# Reshaping a nanobody interface against HspQ

The target is heat shock protein HspQ from Pseudomonadota, and the binder is a nanobody. Structures and effects on binding alike are computed by a model, not measured.

Target sequence: MIQNRTRRPRKSHARFRLGQPIQHKLFNYRGVVVDVDPSYQGTAEWYDQMARSNPPKDAPWYHVLVDGAEHWGYVAERNLQADLTGEPIDHPDIDDIFRDFTNGTYSRRESLN

Starting nanobody: DVQLVESGGGLVQPGGSLRLSCAASGDTSRPFFMGWYRQAPGKQRELVATIIGSKYIYYADSVKGRFTISRDNAKNTVYLQMNSLRPEDTAVYYCNAFLITRDSPRYDYWGQGTLVTVSS

Residues are numbered sequentially along each chain, not by an antibody numbering scheme.

All three binding loops of the starting design meet the target. In CDR1, R30 forms a salt bridge with target E70, while F32 and F33 lie against a patch that includes target F27, Y29 and V66. CDR2 brings I52, Y56 and Y58 to the stretch from target L26 to Y29, and S54 and K55 to the loop carrying target D67 and G68. CDR3 reaches target M50, H71, W72 and D93. From the framework, L47 rests on target F27 and Y37 meets target R52.

Each variant is built on the incumbent, the best design so far, and compared with it.

## CDR1 and CDR3

Grafting S29F onto the starting design improves its predicted grip on the target. Neither serine nor phenylalanine at this CDR1 position makes a lasting contact with HspQ, although binder I100, in CDR3, gains one with target W46. The larger side chain may influence how the loops settle, but the contacts do not explain the gain. S29F is carried forward.

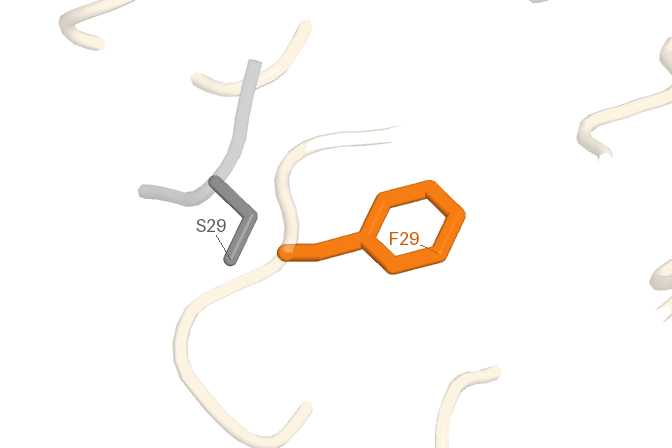
The S29F site, with no target residue near enough to draw; in the close-ups, old side chains are gray, new ones orange and target residues blue. Only one of the repeated predictions is pictured each time, with dashes for its possible hydrogen bonds; some don't hold up in repeat predictions, and the text doesn't count them.

S104L/P105A/R106Y, in CDR3, is predicted to improve binding. Binder S104 has no stable partner, whereas leucine reaches target H63 and Y74. Binder R106 only grazes target W46 and Q49, whereas tyrosine settles against W46. Position 105 stays clear of the target, and the salt bridge from binder R102 to target D93 reappears. Nonpolar surface placed against aromatic rings is a plausible source of the gain, though this variant cannot divide the credit. All three replacements join the incumbent.

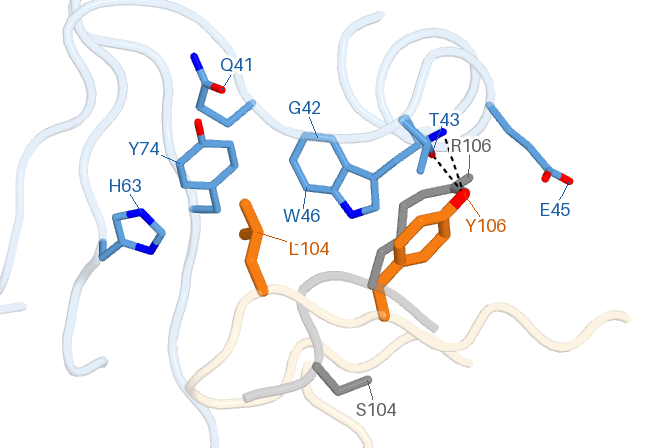
R106Y and S104L, with target residues including W46, H63 and Y74.

The P31G/L99Q/I100R variant is predicted to lower affinity sharply. In CDR1, P31 only brushes target H71, while glycine hydrogen-bonds to it through the backbone. In CDR3, Q99 keeps the leucine's contact with target H71. R100 extends beyond the isoleucine's partner, target W46, to W72, G73 and Y74, adding hydrogen bonds to the target backbone.

Meanwhile, binder F33 gains target Y29 and H71, but binder F32 loses Y29 and V66, and binder R30 loses its backbone bond to H71. A more flexible CDR1 or a partly buried charge could be responsible. Added contacts need not make a better interface, and the variant is dropped.

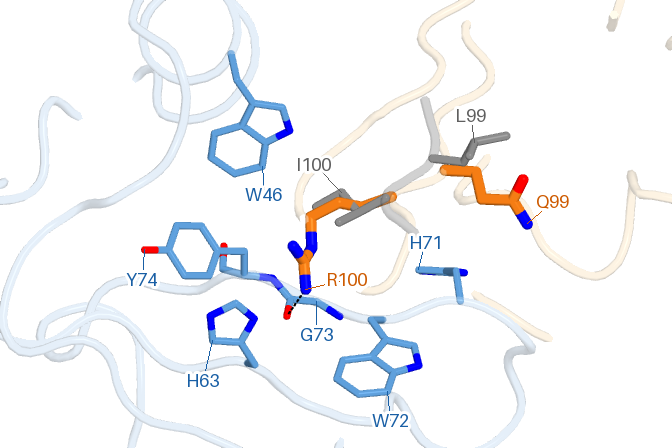
I100R and L99Q, with target W46, H71, W72, G73 and Y74.

F98L seems not to matter for modelled binding. Leucine lies against target M50 as phenylalanine does, and binder I100 and L104 pick up contacts with target M50 and W46, respectively. A smaller hydrophobic side chain apparently serves about as well beside the methionine. With no clear gain, the incumbent keeps F98.

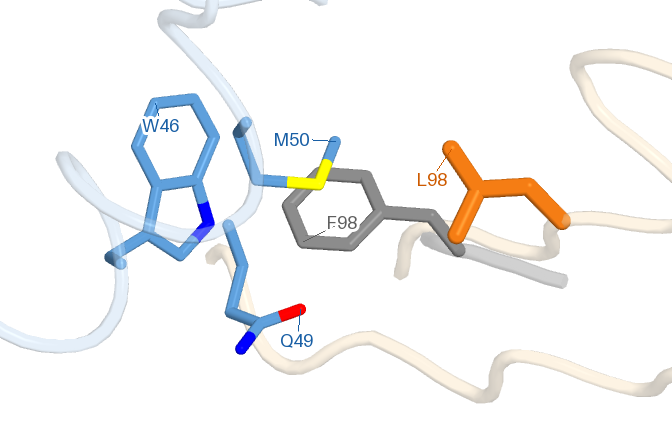
F98L, with target W46, Q49 and M50.

## The aromatic side chains

Relative to the incumbent, F32Y/Y56H/Y106W greatly reduces predicted binding. The model cannot place this variant reliably, so only the old contacts can be read. Binder F32 sits against target Y29, V66 and G73, where an added hydroxyl might not fit. Binder Y56 lies along target N28, Y29 and D67 and hydrogen-bonds to both D67 and the backbone of target R30, an arrangement the shorter histidine may not reproduce. Binder Y106 leans on target W46. Any of these replacements could be at fault, and none is kept.

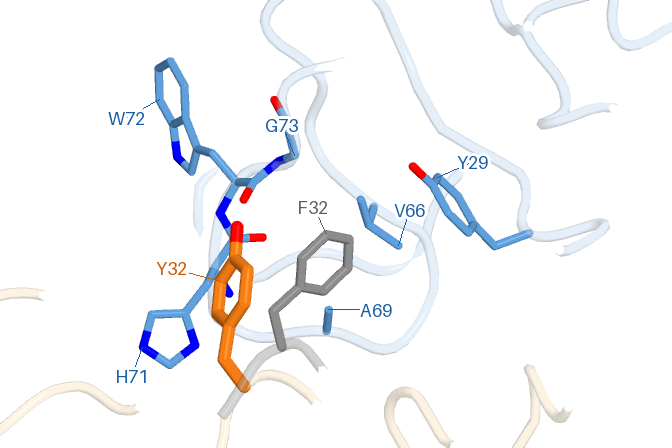
F32Y laid onto the earlier design's pose, with target Y29, V66, A69 and G73.

With S54A/Y58D/Y106I, the binder's computed hold on the target is far looser, and its position is again uncertain. In the incumbent, S54 hydrogen-bonds to the backbone of target G68, Y58 covers target L26 and F27, and Y106 meets target W46. The variant removes the serine hydroxyl and both rings, and puts a charge where a hydrophobic contact lies. These effects cannot be separated here, and the incumbent stands.

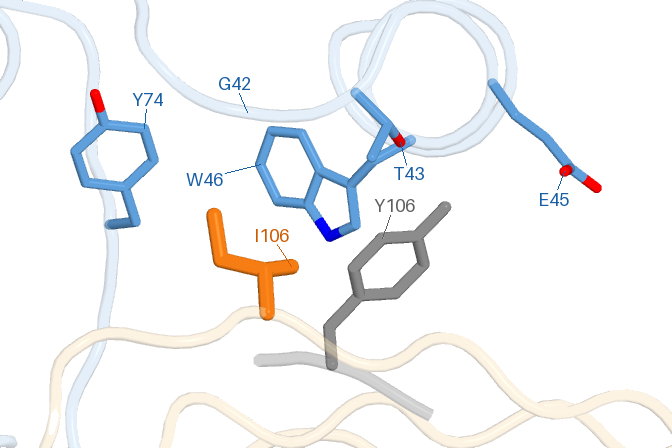
Y106I, with target T43, E45, W46 and Y74.

Introducing F32Y/F33Y/Y56Q greatly loosens the predicted grip, leaving no dependable model of the complex. The incumbent's F32 and F33 face largely nonpolar surface, including target V66 and F27, where new hydroxyls could be hard to satisfy. Glutamine at binder position 56 can form hydrogen bonds but lacks the ring that lies along target N28 and Y29. Even conservative-looking replacements can be costly in combination, and these are discarded.

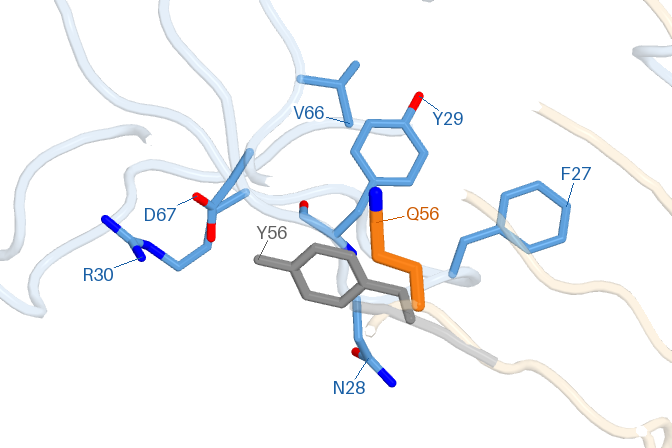
Y56Q laid onto the earlier design's pose, with target N28, Y29, R30 and D67.

Y58M is expected to impair binding severely. The CDR2 tyrosine covers target L26 and F27, while methionine reaches only F27. Binder F33 and L47 also lose target F27, and binder F32 loses target G73, although binder I100 gains target M50. Hydrophobic character alone seems insufficient here: a broad, rigid ring may help seat the neighboring residues. Y58 stays.

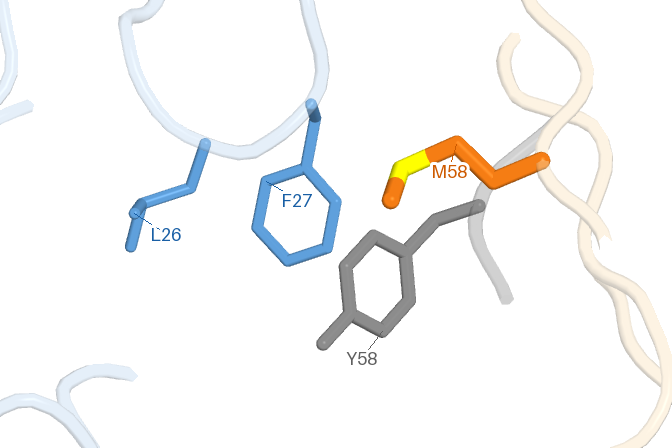
Y58M, with target L26 and F27.

F32A/G53D/Y58N is predicted to be strongly affinity-lowering, and no trustworthy placement emerges. Alanine removes the binder ring that meets target Y29 and V66, and asparagine removes the one over target L26 and F27. Binder G53 lightly touches target G68 and A69, so aspartate would add bulk and negative charge beside a loop already carrying D67 and E70. Each is a plausible liability, and the variant is set aside.

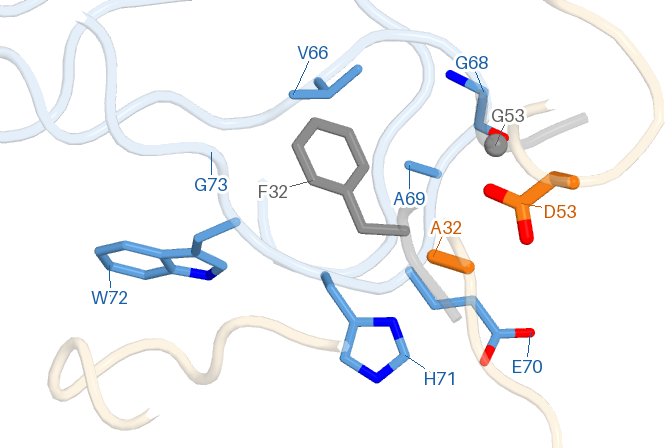
F32A and G53D laid onto the earlier design's pose, with target V66, G68, A69 and E70.

Y58D on its own appears to hurt modelled binding badly. Aspartate makes no lasting target contact, leaving the tyrosine's place on target L26 and F27 empty. As with methionine, binder F33 and L47 lose target F27, and new contacts from binder I100 and Y106 to target M50 do not compensate. With both a nonpolar and a charged substitute faring poorly, the ring itself looks important, and it is retained.

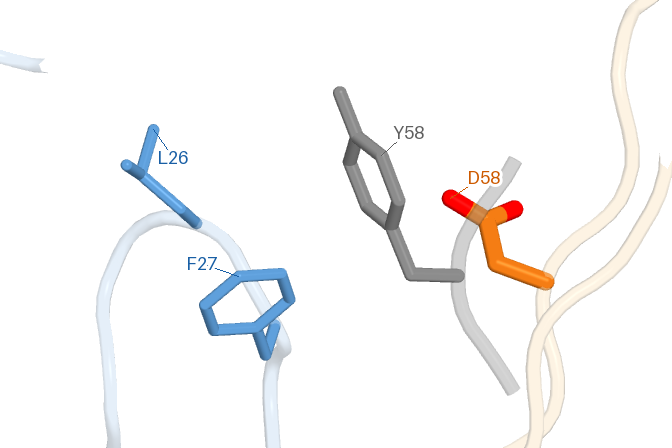
Y58D, with target L26 and F27.

## CDR2 and the target's acidic loop

What G53R/Y56M/N96Y does to predicted binding is reduce it greatly, with no convincing arrangement of the two proteins. Arginine needs far more room than binder G53 beside target G68 and A69. Methionine cannot make the side-chain hydrogen bonds of binder Y56. Binder N96, in CDR3, has no regular target partner, so its part is unclear. The incumbent is unchanged.

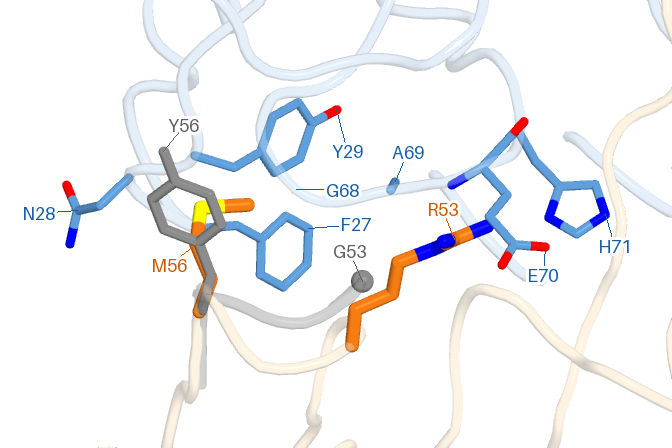
Y56M and G53R laid onto the earlier design's pose, with target N28, Y29, G68 and A69.

The single replacement Y56I leaves the expected hold far looser, and the model finds no reliable way to seat the binder. Isoleucine offers neither a flat ring for target N28 and Y29 nor a hydroxyl for target D67 and the backbone of target R30. Losing this tyrosine is thus enough to upset the prediction, which may help explain the earlier combinations that replace it. Y56 remains.

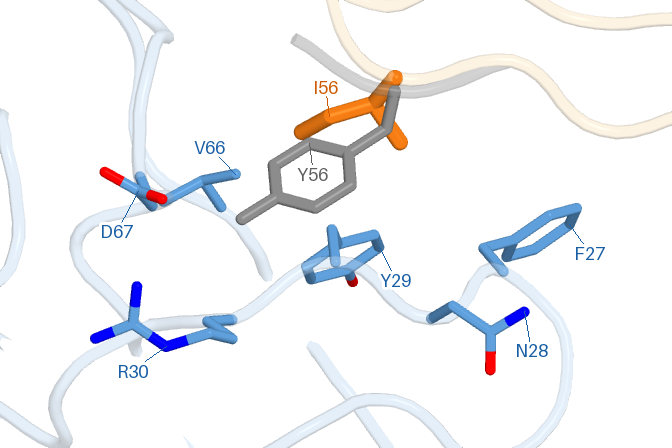
Y56I laid onto the earlier design's pose, with target N28, Y29, R30 and D67.

Putting G53H into the incumbent markedly weakens its computed grip. Where glycine only skims target G68 and A69, histidine presses against both and hydrogen-bonds to the G68 backbone. However, binder R30 loses its close packing with target E70 and its backbone bond to H71, and binder F32 loses target G73. The added bulk may displace CDR1, or CDR2 may need a backbone shape that glycine adopts most easily. Either would fit the variants containing aspartate or arginine here, and G53 is kept.

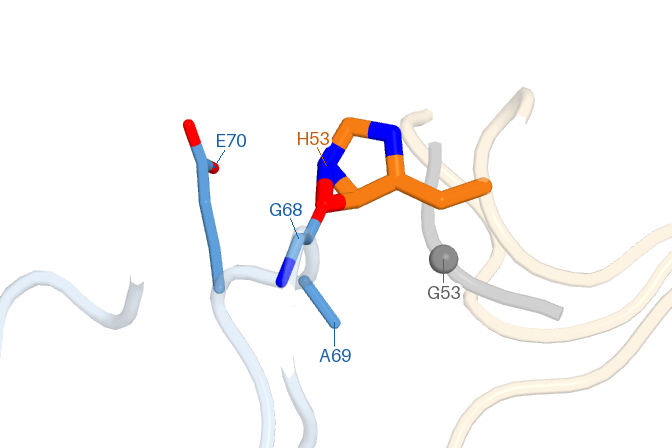
G53H, with target G68, A69 and E70.

## CDR3 and the target helix

Y106S is predicted to impair binding. Tyrosine rests on target W46, which serine scarcely reaches, and binder R30 also loses its backbone bond to target H71. Since serine keeps a hydroxyl, the result suggests that the ring is what counts against the tryptophan. The incumbent retains Y106.

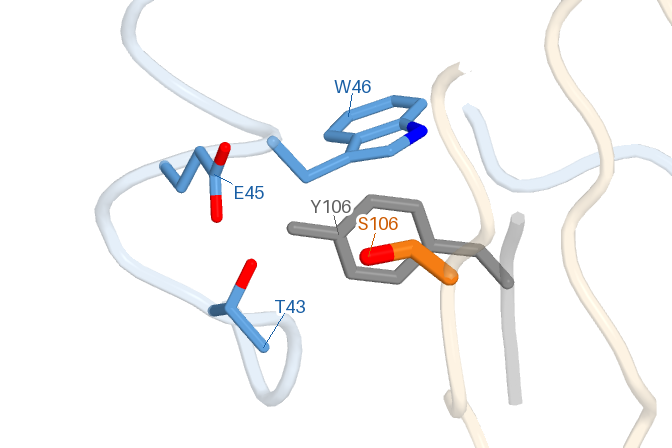
Y106S, with target T43, E45 and W46.

The F98W variant is predicted to enhance affinity. Phenylalanine touches target M50, while the larger tryptophan spans both M50 and W46, a helical turn apart. Binder L104 also gains target G42, although binder F33 loses target F27 and binder K55 loses its salt bridge to target D90. Leucine and phenylalanine both meet only the methionine and fare alike, so reaching W46 is the likely advantage. F98W enters the incumbent.

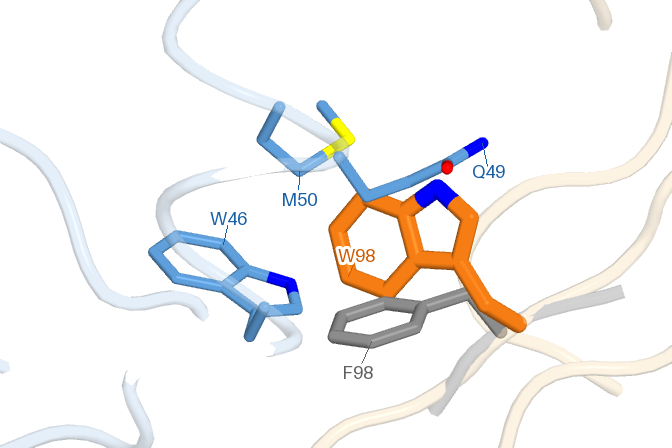
F98W, with target W46, Q49 and M50.

## Around the target's acidic residues

R30S/K55R/I57T seems to hurt predicted binding greatly. Serine at binder position 30 keeps the backbone bond to target H71 but gives up the arginine's packing and salt bridge with E70. R55 keeps the lysine's salt bridge to target D67 and adds G68 and D90 as partners. T57 just grazes target F27, which isoleucine does not consistently touch. Elsewhere, binder F32 loses target A69, binder W98 loses target W46 and binder L104 loses target Q41. The missing E70 bridge is a reasonable suspect, but is not isolated. The variant is dropped.

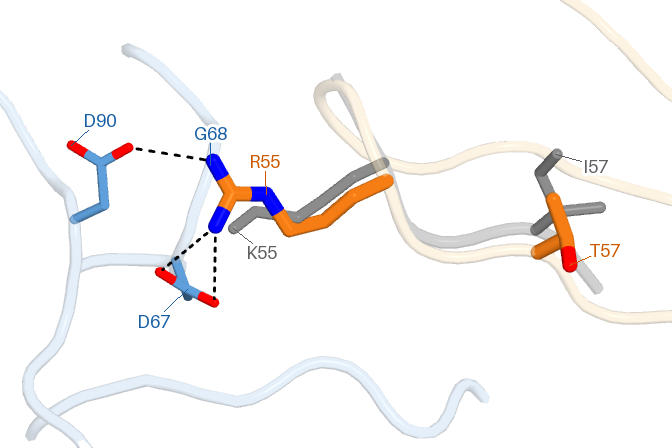
K55R and I57T, with target D67, G68 and D90.

Compared with the incumbent, Y56K sharply reduces expected binding, and the complex cannot be modelled with confidence. Lysine might in principle pair with target D67, but its flexible chain lacks the tyrosine's flat face for target N28 and Y29. Like isoleucine, it apparently cannot combine that packing with well-placed hydrogen bonds. Y56 stays.

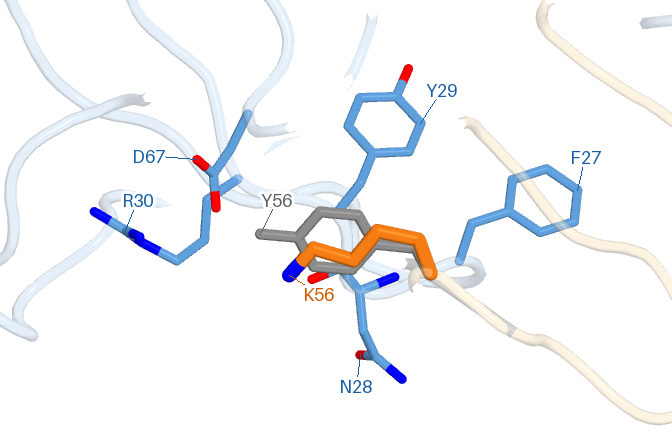
Y56K laid onto the earlier design's pose, with target N28, Y29, R30 and D67.

With K55R alone, the predicted hold is about as tight as before. Arginine preserves the salt bridge to target D67, adds one to D90 and touches G68, while binder N96 gains a hydrogen bond to target Q49. The extra polar contacts bring no clear benefit, perhaps because water competes for them. This suggests that the loss with R30S/K55R/I57T comes from the other replacements or from their combination. The incumbent keeps K55.

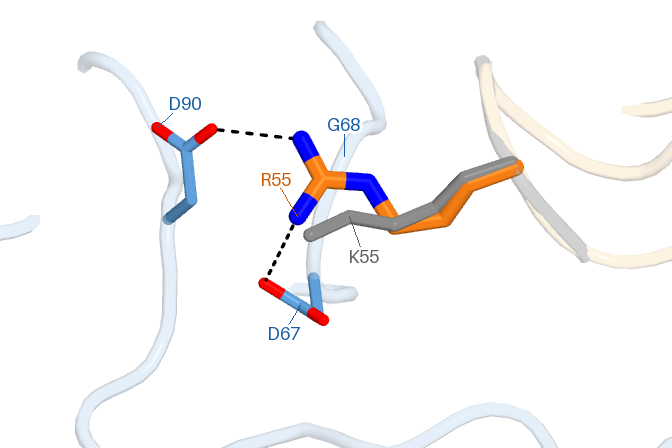
K55R, with target D67, G68 and D90.

## The resulting complex

The best design overall carries S29F/F98W/S104L/P105A/R106Y. It is predicted to bind far better than the starting nanobody, with moderate confidence in the modelled interface.

Final nanobody: DVQLVESGGGLVQPGGSLRLSCAASGDTFRPFFMGWYRQAPGKQRELVATIIGSKYIYYADSVKGRFTISRDNAKNTVYLQMNSLRPEDTAVYYCNAWLITRDLAYYDYWGQGTLVTVSS

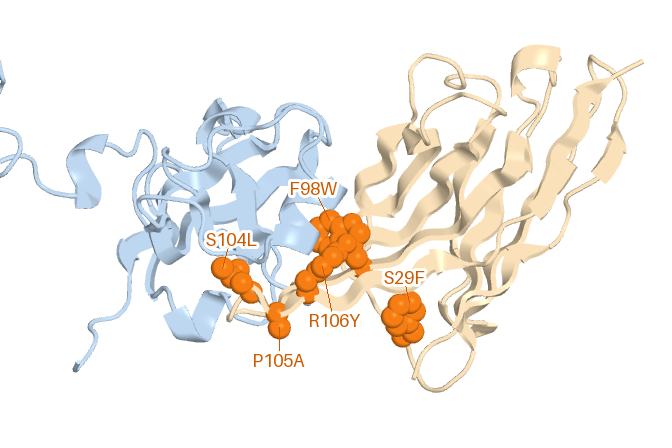
The whole final complex, with the target pale blue, the binder pale orange and side chains that differ from the start as orange spheres.

## What HspQ wants from a binder

The predictions favor keeping the CDR2 core. Binder position 56 wants tyrosine, whose ring and hydroxyl together suit target N28, Y29 and D67 and the nearby backbone. Position 58 wants a broad ring over target L26 and F27, and position 53 does best as glycine. Either lysine or arginine serves at position 55, opposite target D67. Binder R30 and F32 also look worth keeping for target E70 and the Y29 and V66 patch, though neither is replaced alone.

In CDR3, the predictions favor large aromatic side chains around target W46: tryptophan at binder position 98, which also covers target M50, and tyrosine at 106. Leucine at 104 fits against target H63 and Y74, although its benefit is seen only alongside other replacements. Phenylalanine at binder position 29 is favored for reasons the contacts leave open.

The predictions argue against removing the rings at binder positions 56, 58 and 106, crowding position 53, or accepting a new hydrogen bond or salt bridge without checking what is lost elsewhere in the interface.